# Antibody substitutions against AP-4-A phosphorylase

This site on AP-4-A phosphorylase mixes hydrophobic side chains with glutamates and arginines across helices, loops and a short strand. An antibody Fv has to cover the nonpolar surface without stripping water from polar groups that it cannot pair.

Target: MATDPLWAPWRLEYIKDPDRPKQPKNAGCFLCQYRDQPEKDREHFVFWRGEASFAVLNRFPYNNGHVLIAPLAHKGDITELNDEELLECQQELRVMTGLLREILNAQGFNIGLNLGEVAGAGLPGHLHWHLVPRWSGDSNFMTVIGDVNVIPQSLIALDELIRAKLNALT

Starting Fv: VH: QITLKESGPTLVKPTQTLTLTCTFSGFRVSPFSVVYSWIRQPPGKALEWLASITRFGRTYNNPSLKSRLTVTKDTSKNQVVLTMTNMDPVDTATYYCARSVGPFKGRSAFNVWGQGTLVTVSS VL: DIQMTQSPSSLSTSVGDRVTITCRASQGISYYLAWYQQKPGKAPKLLIYAASSLQSGVASRFSGSGSGTDFTFTISSLQPEDVATYFCQQSESNPWTFGQGTKLEIK

Folding the sequences together gives this model.
């Protein structure tokens, strides 16, 4: 269920490659690349940067408003995080849950992370929380439904609305 | 809202140590980390950032003054304290406390300022 | 240190005119730039943060744009209460630095 190819076909290029070498630290990590290029935050949908963490819209969502929240540091295990990293990520999860409920009328959320390759982590060297909004009728057999052709424009609009709402909280 | 008020001496002799206190008050729960900063403005001149302290107690000092500056925070008193050693007449300025939301590096901007306190350094 | 250079240093114009002030950073600062208004004897007031985001409670006639090293602040239609000194500030690197200011007057 968690790795249904029809559910998220654009992720298959990253995950499905049988010849993909185990990534060394930092090399090829898209979160590190996004972290290090703040001038491209709008292009990468990085909408928030904290002291030790950052938040990004998933470019390949199967549910509208899928957010990733990660420490800035390239760390793959939750036991490696310091108190500031842990707290900031949780604060961002709390803020974004409330904000997405308001903006998208989400009826529920899945919040979690995968640690390590055997748990299905797509990027095991750089941990990230998934925040996934849910609605009645968005069951697992209801795969990529609808709006695939509008994903880039929908993400731009959502990114701008999220930024506006976050700014109002300052 | 959040309000900030600077307090401390308005006249200091050269070589003395200046201690300024910023007291913050107000009923706003911030879901984000906040940064408190000290900023000064000599009469008729540009603003100069001095030091900052984050929620977790991390401090940042202006490198040109770093050996002279100490910033501390007392959360039980809602206070941030600046200590600046070896004062000189060139340090005569209005000193402000300011608050920002977000990280020290990045999109930080001072959306709350104290009224400022003029500190004159002279014999 | 990143130097912030504003242009012009002073400006005199009429009510209703469009005002443009520029700020140049000596190094790339991404979008980490803020604009402030300061009236005599008062603390600065934040107008624009993150280069182009309008602070809550600030009139919509104020705007900002730019990224990298070149930034622009605009008042679309000058009002009498806009007489003040305006300055930019970068938050990319330590130390945070401010522009020298632009004094705006009404003629």
């Amino acid at each position: 269920m968690a790795t249904d190819p029809l559910w998220a076909p654009w992720r298959l290029e990253y995950i499905k490659d049988p010849d993909r070498p185990k990534q060394p630290k930092n090399a090829g990590c898209f979160l590190c690349q996004y972290r290090d290029q703040p001038e491209k935050d709008r292009e990468h949908f990085v909408f928030w940067r904290g002291e030790a963490s950052f938040a990004v819209l998933n470019r390949f969502p199967y549910n509208n408003g899928h957010v990733l929240i990660a420490p800035l540091a390239h760390k793959g295990d939750i036991t490696e995080l310091n108190d500031e990293e842990l707290l900031e990520c949780q604060q961002e999860l709390r803020v974004m849950t409330g904000l997405l409920r308001e903006i998208l009328n989400a009826q529920g959320f899945n919040i979690g992370l995968n640690l390590g390759e055997v748990a299905g982590a797509g990027l095991p060297g750089h941990l990230h929380w998934h925040l996934v909004p849910r609605w009645s009728g968005d069951s697992n057999f209801m795969t990529v439904i609808g709006d695939v052709n509008v994903i880039p424009q929908s993400l731009i609009a959502l990114d701008e609305l999220i930024r506006a709402k976050l700014n109002a909280l300052t | 809202q959040i309000t900030l008020k600077e307090s401390g001496p308005t006249l200091v002799k050269p070589t003395q140590t200046l201690t300024l206190t910023c007291t913050f008050s107000g009923f706003r729960v911030s879901p984000f980390s906040v940064v408190y900063s000290w900023i000064r403005q000599p009469p008729g001149k540009a603003l100069e950032w001095l030091a900052s302290i984050t929620r977790f107690g991390r401090t940042y000092n202006n490198p040109s003054l770093k050996s002279r500056l100490t910033v501390t925070k007392d959360t039980s008193k809602n206070q941030v304290v600046l200590t600046m050693t070896n004062m000189d007449p060139v340090d005569t300025a209005t000193y402000y406390c300011a608050r920002s939301v977000g990280p020290f590096k990045g999109r930080s901007a001072f959306n709350v300022w104290g009224q400022g306190t003029l500190v004159t350094v002279s014999s | 240190d990143i130097q912030m250079t504003q242009s012009p240093s002073s400006l005199s114009t009429s009510v209703g005119d469009r005002v443009t002030i520029t700020c140049r950073a000596s190094q790339g600062i991404s979008y980490y730039l803020a604009w402030y208004q300061q009236k005599p004897g008062k603390a600065p007031k934040l107008l624009i943060y993150a280069a182009s985001s309008l602070q809550s409670g600030v009139a919509s006639r104020f705007s900002g744009s730019g990224s990298g090293t070149d930034f622009t602040f605009t008042i679309s239609s000058l009002q009498p209460e806009d007489v003040a000194t305006y300055f930019c500030q970068q938050s990319e690197s330590n130390p945070w630095t401010f522009g020298q200011g632009t004094k705006l007057e009404i003629k």

All structures and binding changes here come from a computed model of each variant's interface, not from measurement. Numbering is sequential along each chain. Antibody residues are marked VH or VL, and unmarked residues are the target's. Each mutant is built on and compared with the parent, the best design so far.

## VL E92Y

VL E92, in CDR-L3, has no stable contact with the target. According to the prediction, the tyrosine mutant binds better, and it becomes the parent. The ring only grazes E39, but the pose shifts: VH T54 meets E51, and VH P103 rests against W48 and forms a backbone hydrogen bond with R49. The gain may come from this repositioning.

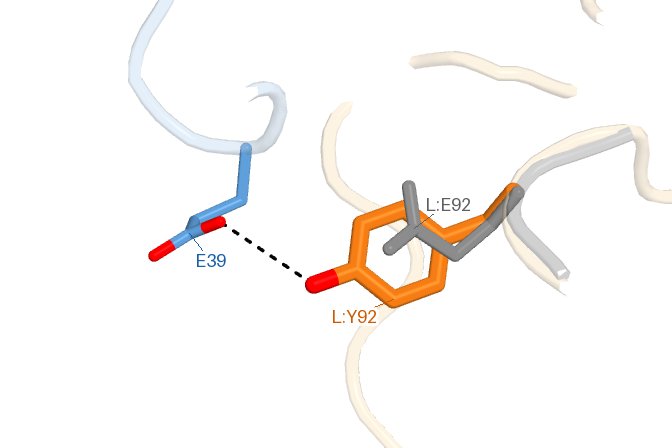
VL E92Y near target E39, with the old binder laid onto the new pose, the old side chain gray, the new one orange and target residues blue. The close-ups each come from a single predicted structure, whose polar contacts are dashed; the text follows the consensus of the predictions, so the two can differ.

## VH F56K/P103I

VH F56 in CDR-H2 lies against E84 and L87, while VH P103 in CDR-H3 touches W48 and L166 and bonds to the R49 backbone. Predicted binding after F56K/P103I is far worse than the parent's. The mutant cannot be placed reliably, so its contacts offer no explanation.

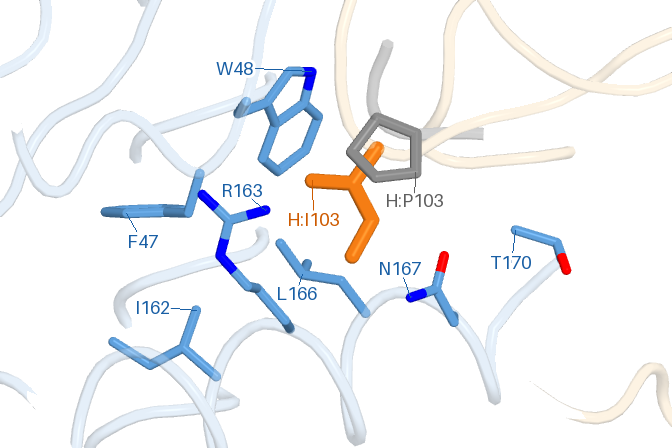
VH P103I laid onto the parent's pose, near target W48, R163 and L166.

## VH F104D/R107Y

In CDR-H3, VH F104 covers F47, W48 and R49, and VH R107 touches P38. Think of this pair as neutral for predicted binding; the parent stays. The aspartate forms a salt bridge with R163, while the tyrosine finds no lasting partner. The new charge pair may offset the lost packing.

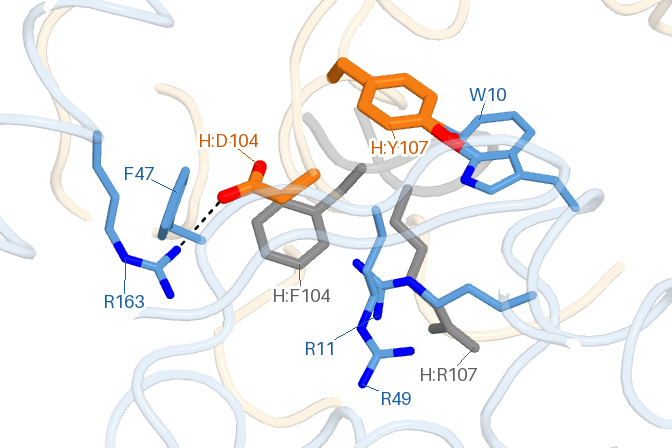
VH F104D/R107Y near target F47, R49 and R163, with the old binder laid onto the new pose.

## VH F56Y/P103V

VH F56, against E84 and L87, gains a hydroxyl, and VH P103, against W48, R49 and L166, becomes valine. The prediction has this mutant binding far worse than the parent, with no trustworthy pose. Both pairs that remove the proline fare badly, so its ring may shape CDR-H3, although VH F56 changes each time too.

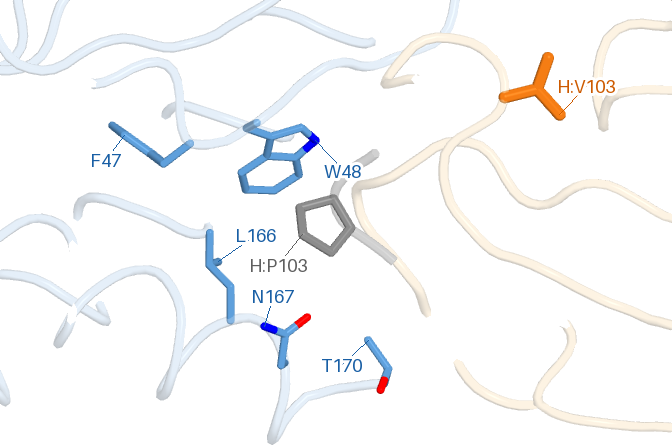
VH P103V laid onto the parent's pose, near target W48, L166 and T170.

## VH V35R/VL Y92L

VH V35 in CDR-H1 only just reaches E51, and VL Y92 grazes E39. Modelled binding after these substitutions is better than the parent's, and both are carried forward. The arginine forms a salt bridge with E51, which also gains a hydrogen bond from VH S33, and the leucine settles against P38. Either charge pairing or nonpolar packing could account for the gain.

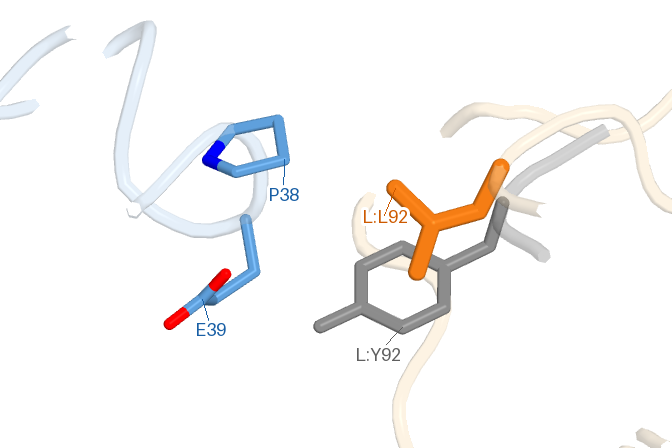
VL Y92L beside target P38 and E39.

## VH F32M/VL S30D

VH F32 in CDR-H1 sits among W48, L166, L169 and T170, and VL S30 in CDR-L1 touches E39. This pair amounts to a large downgrade in predicted binding. The methionine misses L166, and the salt bridge from VH R58 to E51 disappears. The aspartate bonds to the R42 backbone but stays beside E39. Poorer packing and repulsion between acids may both contribute.

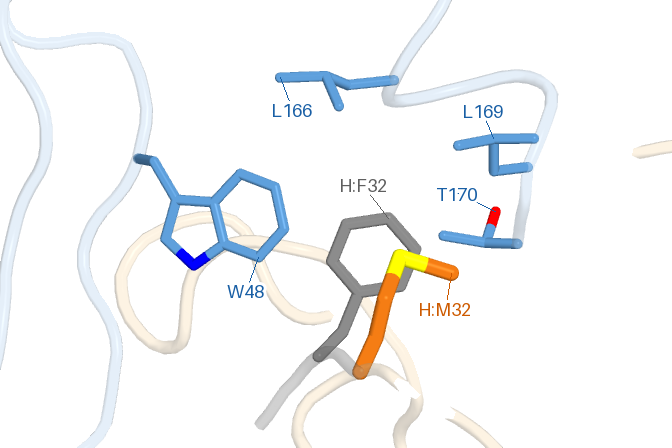
VH F32M among target W48, L166, L169 and T170.

## VH R55L/V101R

VH R55 in CDR-H2 hydrogen-bonds to Q91, and VH V101 in CDR-H3 brushes T170. The double mutant is predicted to bind far worse than the parent. No dependable pose emerges to show whether the lost bond or the bulky new charge matters more.

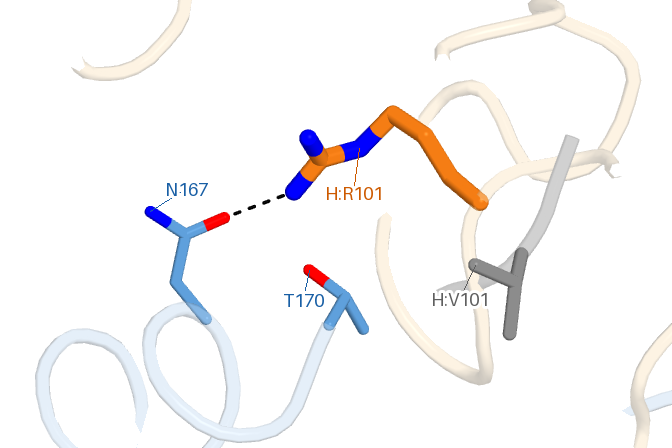
VH V101R near target N167 and T170.

## VH P31N/G102N

VH P31 in CDR-H1 rests on V95, and VH G102 in CDR-H3 lightly touches T170. Computed binding with both asparagines is far worse than the parent's. VH N31 keeps V95 and bonds to R94, while VH N102 skims N167 and T170. However, E51 loses its bonds to VH S33 and VH R58, and VH F104 leaves W48. Proline and glycine may support loop shapes that asparagine does not hold.

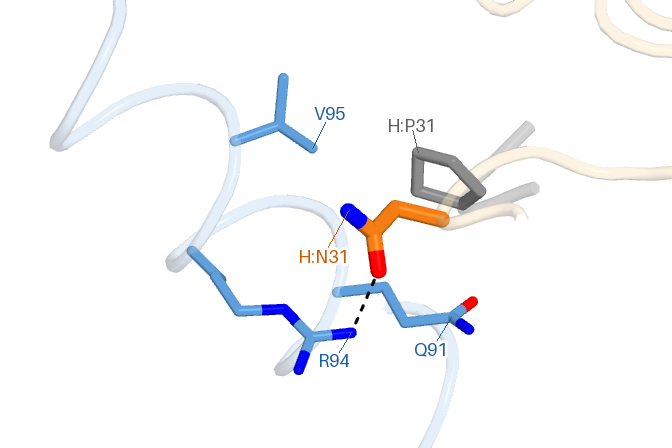
VH P31N near target Q91, R94 and V95.

## VH F104I/K105G

VH F104 covers F47, W48 and R49, while its neighbour VH K105 touches G50 and E51 and bonds to the R49 backbone. Think of this pair as a predicted upgrade to binding; both substitutions join the parent. The isoleucine scarcely reaches R49, the glycine keeps the backbone bond, and VL Y32 gains packing and a hydrogen bond at P38. Meanwhile VH R58 loses its bridge to E51, and VH P103 leaves W48. The contacts do not clearly explain the gain, though a slimmer loop may seat more easily.

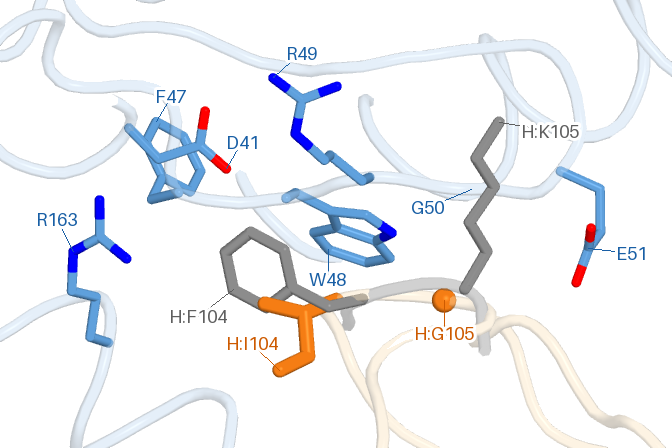
VH F104I/K105G beside target F47, W48, R49, G50 and E51.

## VH P31I/R107N

VH P31 rests on V95, and VH R107 touches P38, close to the like charge of R49. According to the prediction, this mutant binds worse than the parent. The isoleucine reaches both Q91 and V95, the asparagine has no stable contact, and the VH S33 hydrogen bond moves to the backbone of E51. Losing the proline may disturb CDR-H1, but neither substitution is isolated.

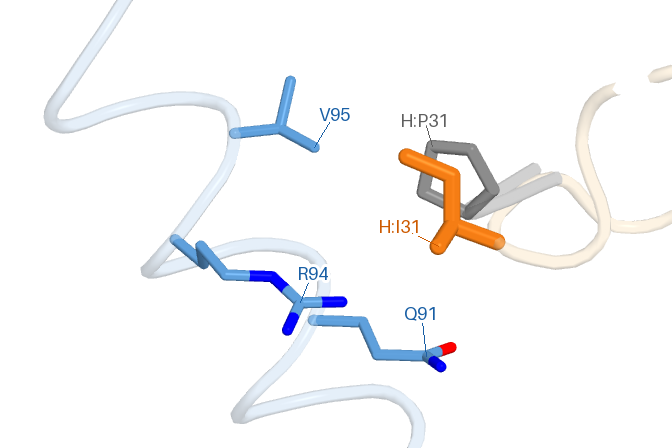
VH P31I near target Q91, R94 and V95.

## VH R55L

In the current parent, VH R55 only brushes Q91. Predicted binding with leucine is on par with that of the parent, which stays. The leucine makes no lasting contact, and VL Y32 lets go of P38. The arginine appears dispensable, which points to VH V101R in the earlier pair, although that mutant has a different parent.

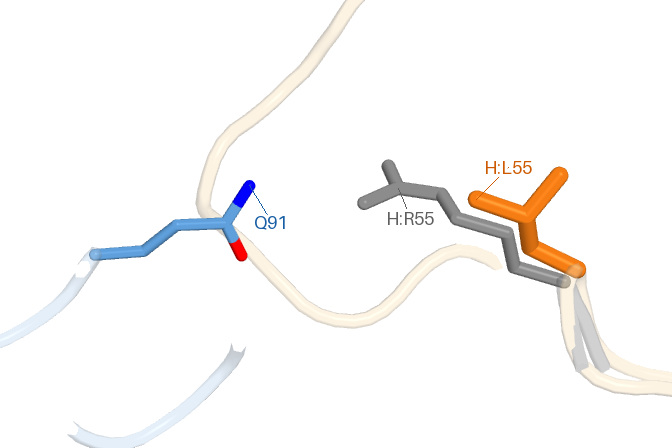
VH R55L near target Q91.

## VL Y31E

VL Y31 in CDR-L1 lies against R42. Glutamate here is a neutral substitution for modelled binding and is not kept. It forms a salt bridge with R42, but VL S30 loses its bond to the E39 backbone and VL Y32 loses P38. These changes may cancel.

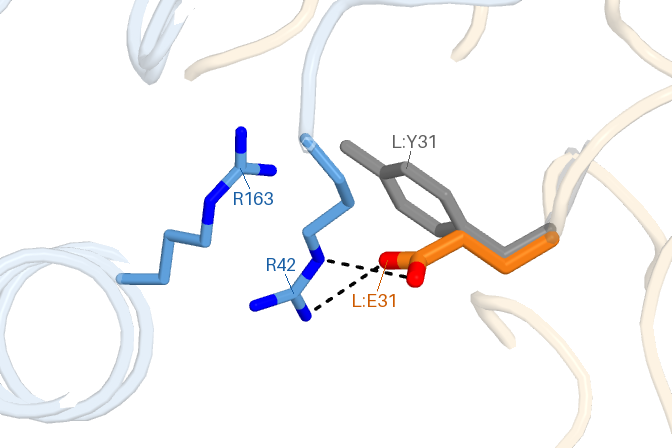
VL Y31E near target R42 and R163.

## VH G102H/P103H

VH G102 grazes T170, and VH P103 touches L166 and bonds to the R49 backbone. The double histidine mutant is predicted to bind far worse than the parent. VH H102 lies against G50 and E51, VH H103 lies against N167 and T170, and both CDR-H3 backbone bonds to R49 vanish. The larger rings probably force the loop out of register with the target strand.

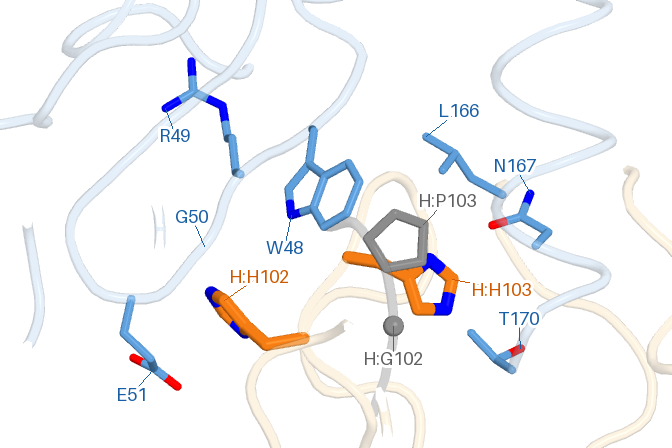
VH G102H/P103H among target R49, G50, E51, N167 and T170.

## VH F32M

VH F32, against W48, L166, L169 and T170, now changes alone. Expected binding with methionine is worse than the parent's. The same partners remain, while VH V101 packs against T170 and VL Y32 loses its bond to P38. A flexible chain probably fills this patch less well than a flat, rigid ring.

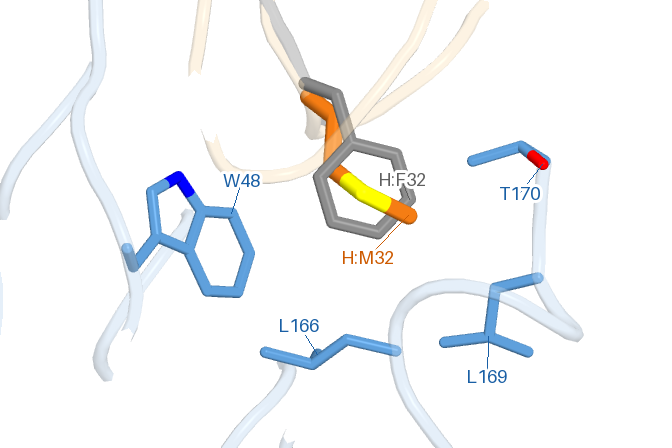
VH F32M beside target W48, L166, L169 and T170.

## VL Y31F

VL Y31, resting against R42, loses its hydroxyl. Think of this as neutral for predicted binding; the parent is unchanged. Phenylalanine still covers R42, although VL Y32 loses its bond to P38. The hydroxyl seems to add little.

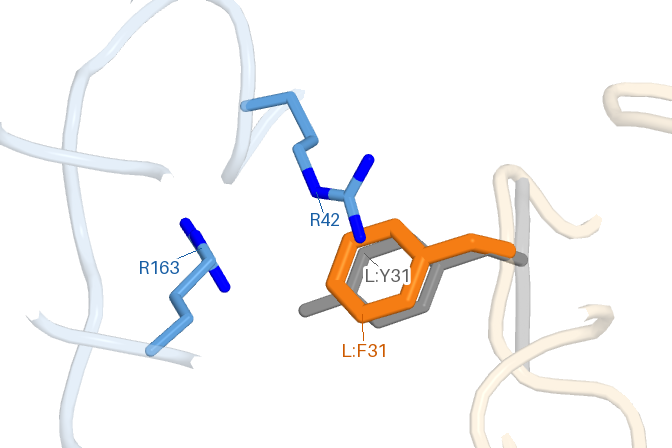
VL Y31F near target R42 and R163.

## VH R107S

VH R107 touches P38 and sits near the positive R49. According to the prediction, the serine mutant binds no differently from the parent, which stays. Serine has no stable partner, but VH P103 and VH I104 gain packing at the target strand. That and reduced repulsion may balance the loss of P38. This tolerance makes VH P31I the likelier cause of the setback with VH P31I/R107N.

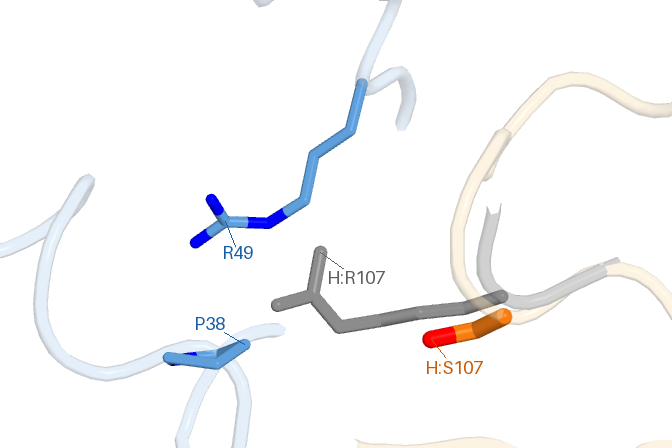
VH R107S near target P38 and R49.

## VH F32N

A small polar amide replaces the VH F32 ring among W48, L166, L169 and T170. Computed binding after this substitution is far worse than the parent's. Asparagine only brushes W48, and the hydrogen bonds from VH S33 to E51 and VL S30 to E39 are lost. The order of phenylalanine, methionine, then asparagine suggests that this position needs hydrophobic bulk, preferably aromatic.

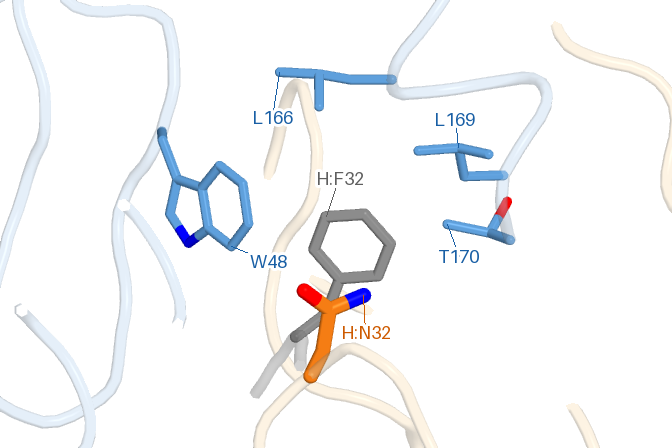
VH F32N among target W48, L166, L169 and T170.

## VH V35R/F104I/K105G with VL E92L

The best design overall carries these substitutions. It is predicted to bind far better than the start, and its interface is modelled with confidence.

Final Fv: VH: QITLKESGPTLVKPTQTLTLTCTFSGFRVSPFSVRYSWIRQPPGKALEWLASITRFGRTYNNPSLKSRLTVTKDTSKNQVVLTMTNMDPVDTATYYCARSVGPIGGRSAFNVWGQGTLVTVSS VL: DIQMTQSPSSLSTSVGDRVTITCRASQGISYYLAWYQQKPGKAPKLLIYAASSLQSGVASRFSGSGSGTDFTFTISSLQPEDVATYFCQQSLSNPWTFGQGTKLEIK

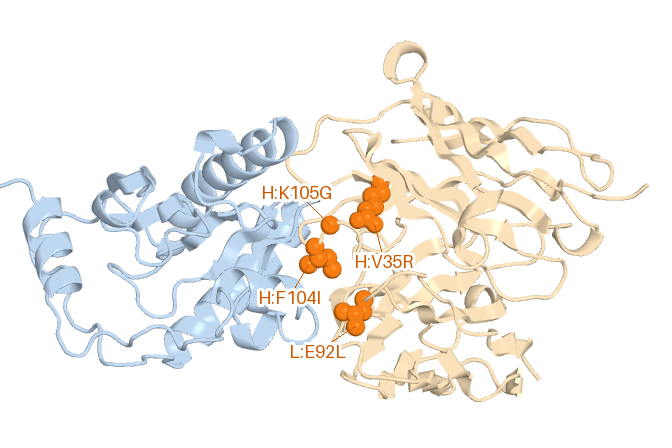
The whole final complex, with the target pale blue, the binder pale orange and side chains that differ from the start as orange spheres.

The predictions favor an aromatic ring at VH 32 against W48, L166, L169 and T170. They also favor polar partners around E51: arginine at VH 35, with hydrogen bonds from VH S33 and VH Y60. In CDR-H3, the preferred loop keeps VH G102 and pairs the backbones of VH P103 and VH G105 with R49. Around this core, VH P31 covers V95, VH F56 covers L87, VH R58 pairs with E84, and VL Y32 and VL L92 meet P38.

VH 55, VH 107 and VL 31 tolerate change, and an added salt bridge does not by itself improve predicted binding. The predictions argue against a flexible or polar side chain at VH 32. With less certainty, since the evidence comes from paired substitutions, they also argue against replacing VH P31, VH F56, VH G102 or VH P103, or placing arginine at VH 101.